A tryptophan on a helix of the target, a DUF2325 domain-containing protein from Bacillaceae, is the most distinctive residue of this site. Its broad ring lies near an arginine, a lysine and a loop tyrosine, and the binder that meets them is a nanobody.

Target sequence: MKTVLIVGGRRNKSFEKKGHEKQFRIMHHPAHVKQKKSKKYFESMIKQSDCIILYTDACSHQNMWDIRELSKSHQKPIVYPKGTGTSQALQLAREALEKKQIC

Starting nanobody: QVQLVESGGGLVQPGGSLRLSCAASRSIEILYFVGWYRQAPGKERESVASHVSGHPPKYADSVKGRFTISRDNAKNTVYLQMNSLKPEDTAVYYCTTDGLFSTRDSWGQGTQVTVSS

Here is the predicted structure of the unmutated complex.
């Protein structure tokens, strides 16, 4: 079972419900970041996940870059959904996980 | 695989402007993330500007209002327009990109920007 980390936005029961239907475990972090320990905290959650969904409008510029850089250094796929649709976001995560397996 | 070449750096006086270019070896329409970061000697790398396809650009607080990231798909080029330059902007500037679903990114060798009177 793959773990999907969702960063930003509000916790949404639809993510958990639809995530379980797709055989995903869902972790959520609000991206509300006053930062001094945030990079260490993000790294721990990213290491526990297999894919990151990042809502860029819900995080600071520095948090977005930190999460992206941590995801790349730990070889975790990261995707940036445009809208709030949970099914579309989870589909992006599935596609990213499938492409990582090829690479 | 995307190869990137940064250019447009140079020596400029405080208050001046420069436009950095990042030419890509492949179509930038497929590049999901584009961004610029900079590094001054003895300092940690600092993110400057980023653009994710379909989202507004984002900027570091230190450059907000002065710098603008943009893309020209026809020229396969990412730009960083830098206005009202300050000595604190002195650094080597690098562009970076990745495609949709990529776990790897690409970056160039950098271009030097020096702001001094």
């Amino acid at each position: 079972m793959k773990t999907v980390l969702i960063v930003g936005g509000r916790r949404n029961k639809s993510f958990e419900k639809k995530g379980h239907e797709k055989q995903f475990r869902i972790m959520h972090h609000p991206a509300h970041v006053k930062q001094k320990k945030s990079k260490k905290y993000f790294e721990s959650m990213i290491k526990q996940s297999d894919c990151i969904i990042l809502y860029t409008d819900a995080c600071s510029h520095q948090n977005m870059w930190d999460i992206r850089e941590l995801s790349k250094s730990h070889q975790k796929p990261i995707v940036y959904p445009k809208g709030t649709g949970t099914s579309q976001a989870l589909q992006l995560a599935r596609e990213a996980l499938e492409k990582k397996q090829i690479c | 695989q995307v190869q990137l070449v940064e250019s447009g750096g140079g020596l400029v006086q405080p208050g001046g402007s420069l436009r950095l270019s990042c030419a890509a070896s492949r179509s930038i329409e497929i590049l999901y993330f584009v961004g610029w970061y900079r590094q001054a000697p003895g300092k940690e790398r600092e993110s400057v500007a980023s653009h994710v396809s379909g989202h507004p650009p984002k900027y570091a607080d230190s450059v907000k209002g002065r710098f603008t990231i943009s893309r020209d798909n026809a020229k396969n080029t990412v730009y960083l327009q830098m206005n009202s330059l300050k000595p604190e902007d002195t650094a080597v500037y690098y562009c970076t990109t990745d495609g949709l679903f990529s776990t790897r990114d690409s970056w160039g060798q950098g271009t030097q920007v020096t702001v001094s009177s």

Every structure and outcome here is computed, and none is measured in a laboratory. Residues are numbered sequentially along each chain, without an antibody scheme. Edits are always to the nanobody, and each variant is compared with the reference, the best design so far.

## Variant 1: K58P

In CDR2, K58 lies against target T56 and M64 and hydrogen-bonds to the backbone of T56 and C59. Replacing it with proline is computed to be unfavorable. No reliable pose emerges, so the new contacts cannot be read. Proline restricts the backbone and lacks an amide hydrogen, which may distort this part of the binder.

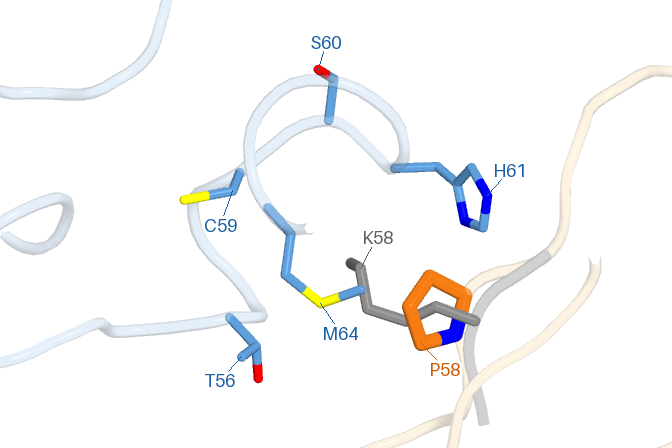
K58P with target T56, C59, H61 and M64, showing the old side chain in gray, the new one in orange and target residues in blue. In every panel, a dashed line is a polar contact in that particular model; the text follows the consensus of the predictions, so the two can differ.

## Variant 2: G35L/K58T/D98E/T103Y

Besides K58, these edits replace G35 in CDR1, which grazes the target tryptophan, W65, and D98 and T103 in CDR3. D98 forms salt bridges with target R68 and K72, while T103 rests on target Q75, P77 and K100. The combination is computed to be neutral and is not kept.

L35 reaches target W65 and R68, T58 hydrogen-bonds to target H61, E98 retains the salt bridges, and Y103 shifts to target A96, K99 and C103. Binder F33 and S50 lose contact with W65, so gains and losses may cancel.

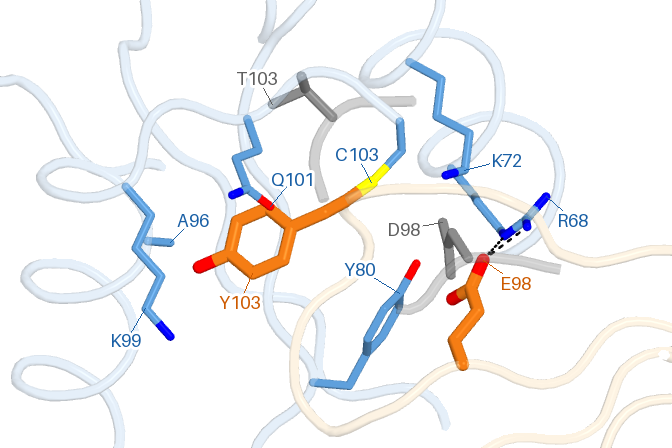
T103Y and D98E with target R68, K72, A96, K99 and C103.

## Variant 3: G35M/D98E/T103D/D105E

G35, D98 and T103 change again, together with D105, a CDR3 residue that pairs with target R68. This set is computed to be unfavorable.

E98 and E105 each bridge to target R68 and K72, but D103 has no lasting partner. M35 meets target W65 as binder F33, S50 and T96 lose it. The lost packing there and at position 103 may outweigh the charge pairing, although no edit is isolated.

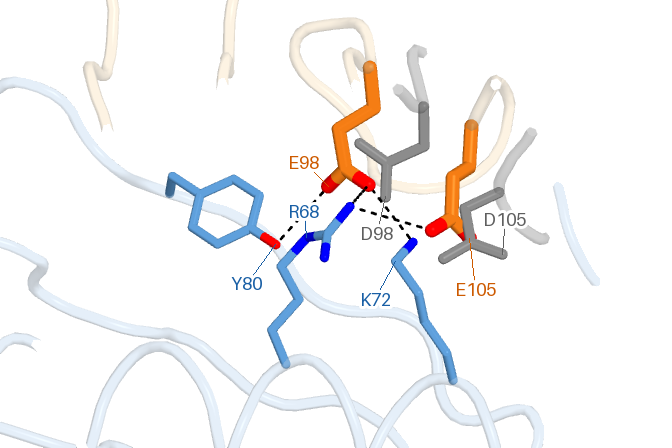
D98E and D105E with target R68, K72 and Y80.

## Variant 4: S50G

S50 in CDR2 sits against target W65. Removing its side chain is computed to make little difference, and the reference stays. G50 only skims target H61, M64 and W65, which suggests that the serine's packing contributes little in this design.

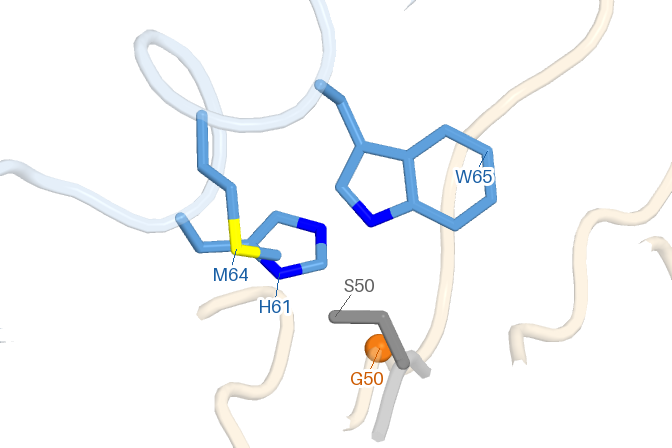
S50G with target H61, M64 and W65.

## Variant 5: F33H

The ring of F33 in CDR1 contacts target W65, R68 and Y80. Histidine here is computed to be strongly unfavorable, and the binder can no longer be placed with confidence. A smaller, more polar ring probably cannot replace phenylalanine as a nonpolar link between the target's helix and loop.

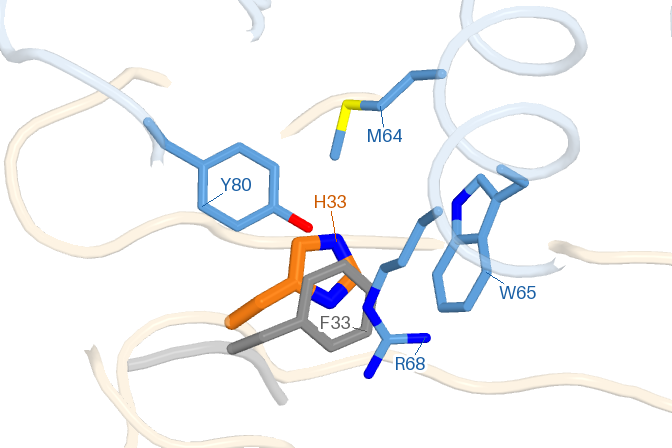
F33H with target M64, W65, R68 and Y80.

## Variant 6: Y32E/G35Q/Y59V/D98G

Y32 in CDR1 leans on target Y80 and hydrogen-bonds to its backbone, while Y59 in CDR2 just brushes target H61. G35 lies by target W65, and D98 pairs with target R68 and K72. Together, the edits are computed to be unfavorable.

E32 makes no stable contact and G98 cannot form salt bridges, though binder D105 picks up K72. Q35 touches W65, and binder F33, S50 and T96 again lose it. Any of these losses could be responsible.

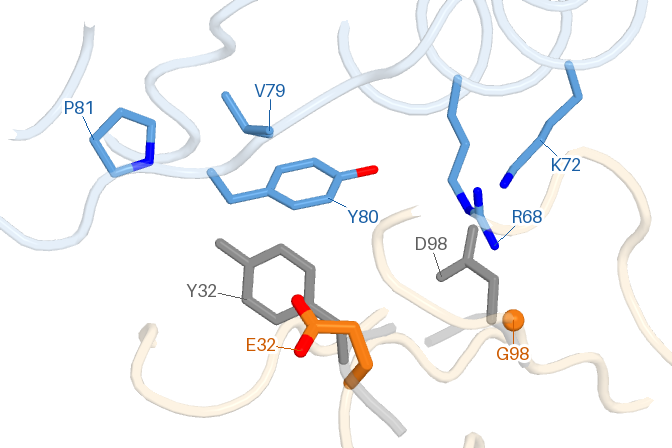
Y32E and D98G with target R68, K72 and Y80.

## Variant 7: T96E

T96, at the base of CDR3, presses against target W65. The change to glutamate is computed to be unfavorable. The pose is too uncertain to interpret, but a longer, charged side chain may fit poorly beside the tryptophan, even with basic target residues nearby.

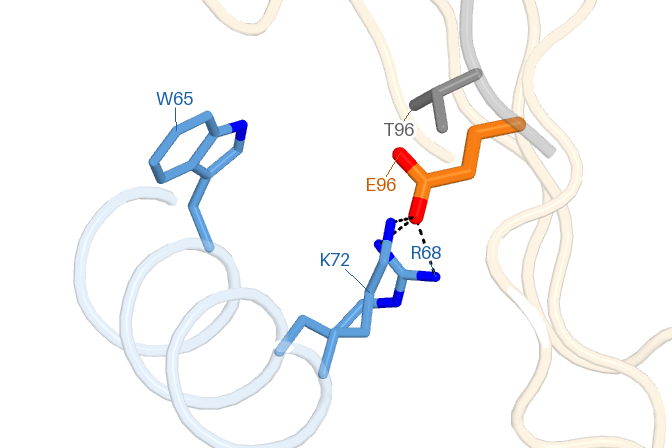
T96E with target W65, R68 and K72.

## Variant 8: Y32M/K58L/Y59L/D105G

In the reference, Y32 and K58 hydrogen-bond to the target backbone, Y59 grazes target H61, and D105 pairs with target R68. The variant replacing them is computed to be unfavorable.

M32 still touches target Y80 and L58 target M64, but without the hydrogen bonds. L59 remains peripheral. G105 loses its partner, and binder D98 lets go of target K72. The cost plausibly comes from this thinning of polar contacts, though it cannot be assigned to one edit.

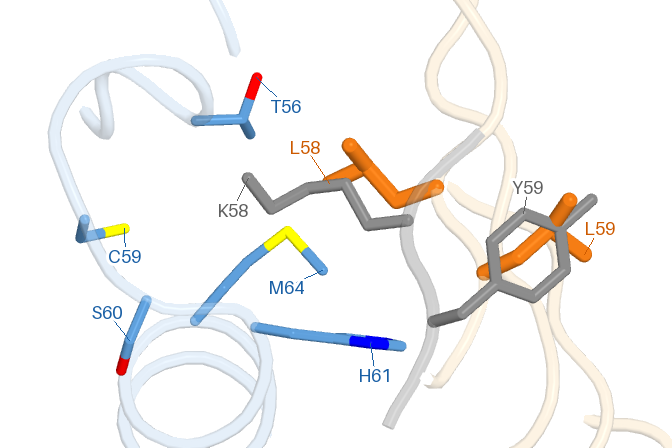
K58L and Y59L with target T56, C59, H61 and M64.

## Variant 9: T103V

T103 lies against target Q75, P77 and K100, and valine exchanges its hydroxyl for a methyl group. The edit is computed to be favorable, making this variant the reference.

V103 keeps those neighbors and adds target I102. The backbones of binder V103 and F101 now hydrogen-bond to the backbone of target Q101, and binder R104 also meets I102. A nonpolar, beta-branched residue probably suits this patch and helps CDR3 lie like a strand along the target's C-terminal tail.

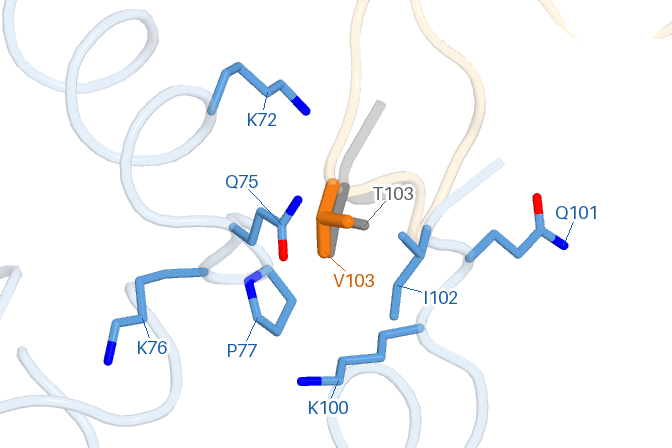
T103V with target Q75, P77, K100, Q101 and I102.

## Variant 10: Y32L

Y32, which both packs against target Y80 and bonds to its backbone, now changes alone. Leucine is computed to be unfavorable. L32 hardly reaches Y80, the hydrogen bond is gone, and contacts shift elsewhere, with binder Y37 leaving target W65. Tyrosine seems to supply a reach and a hydrogen bond that hydrophobicity alone cannot replace.

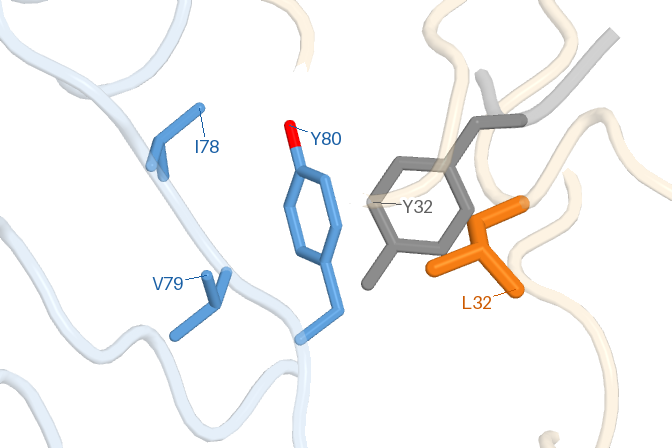
Y32L with target I78, V79 and Y80.

## Variant 11: D105E

D105 forms a salt bridge with target R68. Lengthening it by a methylene is computed to be neutral, so aspartate stays. E105 keeps the bridge and also lies along R68, while binder F101 slips off target V79. The exact length of this acid appears to matter little.

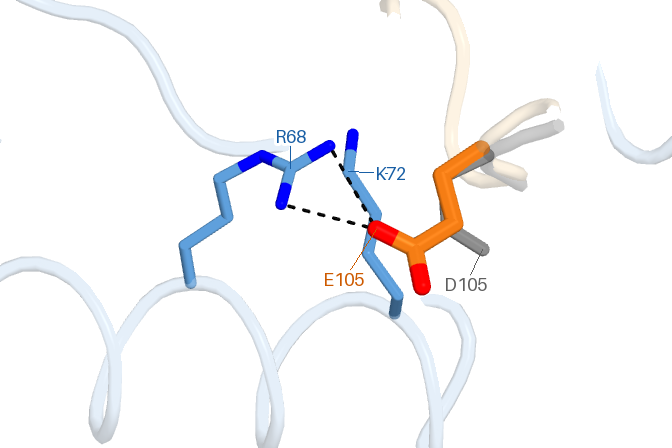
D105E with target R68 and K72.

## Variant 12: Y59N

Y59 makes only glancing contact with target H61. With asparagine, the design is computed to be about as good as the reference, which is retained. N59 is just as marginal, suggesting that the ring does little at the interface. Binder K58 loses its bond to the backbone of target C59 at no evident cost.

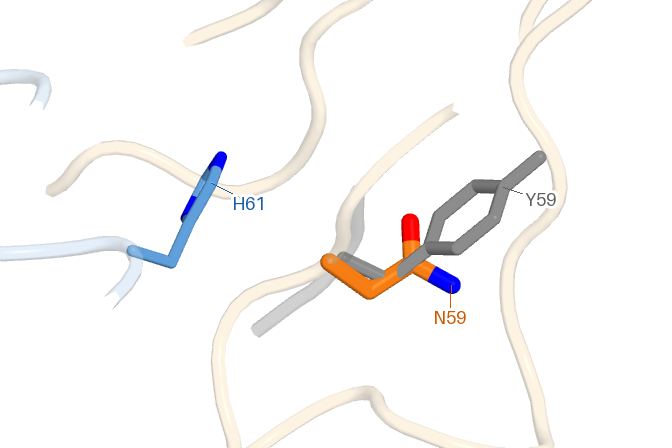
Y59N with target H61.

## Variant 13: G99L

G99 in CDR3 has no persistent contact with the target. Leucine at this position is computed to be favorable and joins T103V in the reference.

L99 has no persistent contact either, and the salt bridge between binder R45 and target E69 disappears, so the contacts do not explain the gain. One possibility is that replacing a flexible glycine steadies the loop.

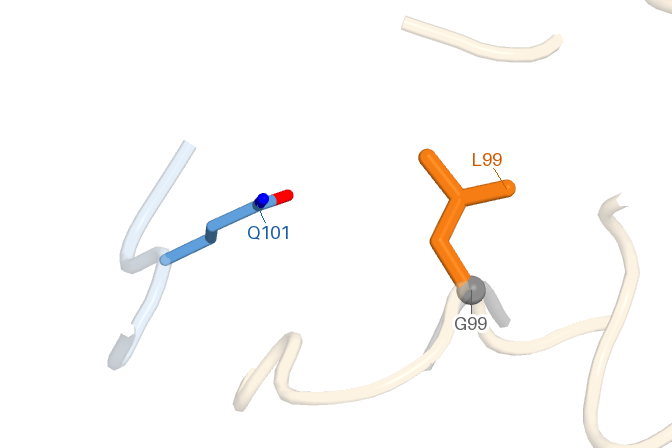
G99L with target Q101.

## Variant 14: K58I

In the current reference, K58 packs against target T56, H61 and M64 and bonds to the backbone of T56 and C59. The swap to isoleucine is computed to be neutral and is not carried forward.

I58 preserves the packing without the hydrogen bonds, and binder S50 switches from packing against target W65 to hydrogen-bonding with it. The lysine's charge seems dispensable when its packing is maintained.

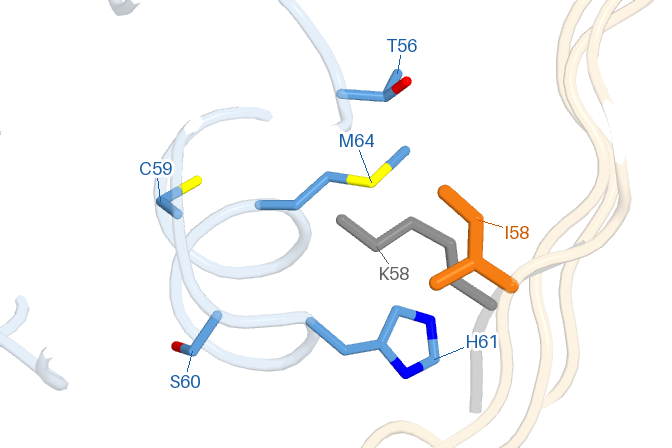
K58I with target T56, C59, H61 and M64.

## Variant 15: Y32D/G35E/Y59L/R104L

Y32 now rests on target V79 and Y80, and R104 in CDR3 lies against target I102 and bonds to its backbone. G35 and Y59 skim target W65 and H61, respectively. These edits are computed to be strongly unfavorable.

The binder adopts a different pose, in which D32 pairs with target K82 and E35 with target R68 and K72, while L59 and L104 have no steady partners. The new salt bridges apparently cannot make up for the original fit, though the responsible edit is unknown.

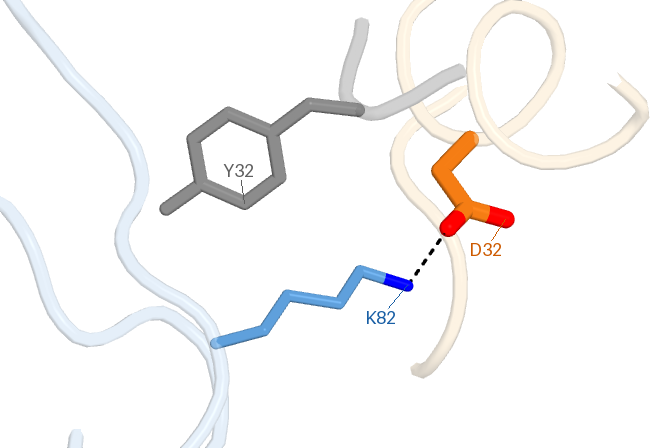
Y32D with target K82, with the old binder laid onto the new pose.

## Variant 16: I28V/V52I/K58I/S102H

I28 in CDR1 has no regular target contact, V52 in CDR2 touches target Y80, and K58 covers target T56, H61 and M64. S102 in CDR3 hydrogen-bonds through its backbone to target K72. The combination is computed to be favorable and becomes the reference.

V28 stays off the interface, I52 and I58 retain the packing, and H102 keeps the backbone bond while adding contact with target Q101. Since K58I alone is neutral, the gain may come from the histidine's added contact or the larger side chain against Y80, but neither is tested separately.

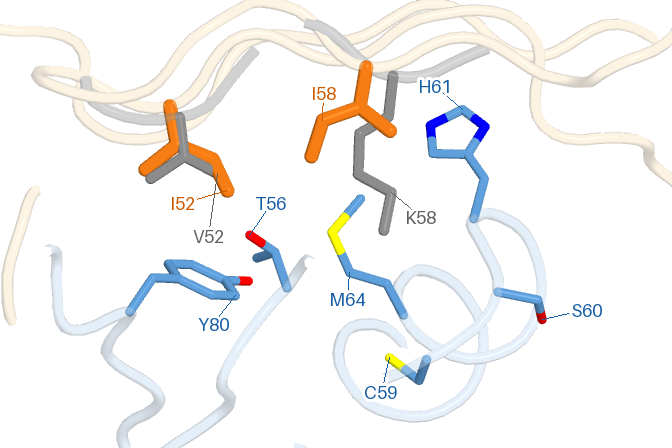
K58I and V52I with target T56, H61, M64 and Y80.

## What the predictions favor

The best design overall carries I28V/V52I/K58I/G99L/S102H/V103 in place of the starting residues, the last of these from T103V. It is computed to be far more favorable than the start, with a confidently predicted interface.

Final nanobody: QVQLVESGGGLVQPGGSLRLSCAASRSVEILYFVGWYRQAPGKERESVASHISGHPPIYADSVKGRFTISRDNAKNTVYLQMNSLKPEDTAVYYCTTDLLFHVRDSWGQGTQVTVSS

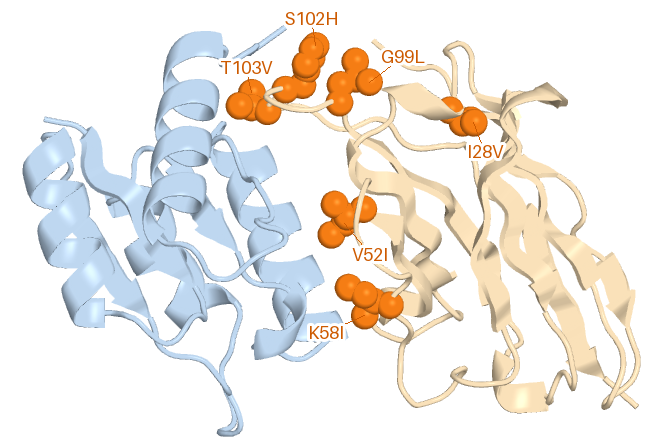
The whole final complex, with the target in pale blue, the binder in pale orange and side chains that differ from the start as orange spheres.

Against target W65 and Y80, the predictions favor aromatic residues in CDR1: phenylalanine at binder position 33 to span helix and loop, and tyrosine at 32 to reach the Y80 backbone. Beside W65, threonine at 96 is preferred to glutamate. Acids at binder 98 and 105 complement target R68 and K72, and either length appears tolerated, although their removal is tested only alongside other edits.

Along the target's C-terminal end, the favored CDR3 has F101 on a largely nonpolar patch, valine at 103 with its backbone paired to target Q101, and leucine in place of glycine at 99. Binder position 58 accepts lysine or isoleucine against target T56, H61 and M64, while 50 and 59 tolerate smaller residues.

The predictions argue against proline at binder 58, histidine at 33, leucine at 32, and giving up packing for extra salt bridges. Larger residues at 35 also call for caution, since they appear in no favorable variant and tend to coincide with other binder residues losing contact with W65.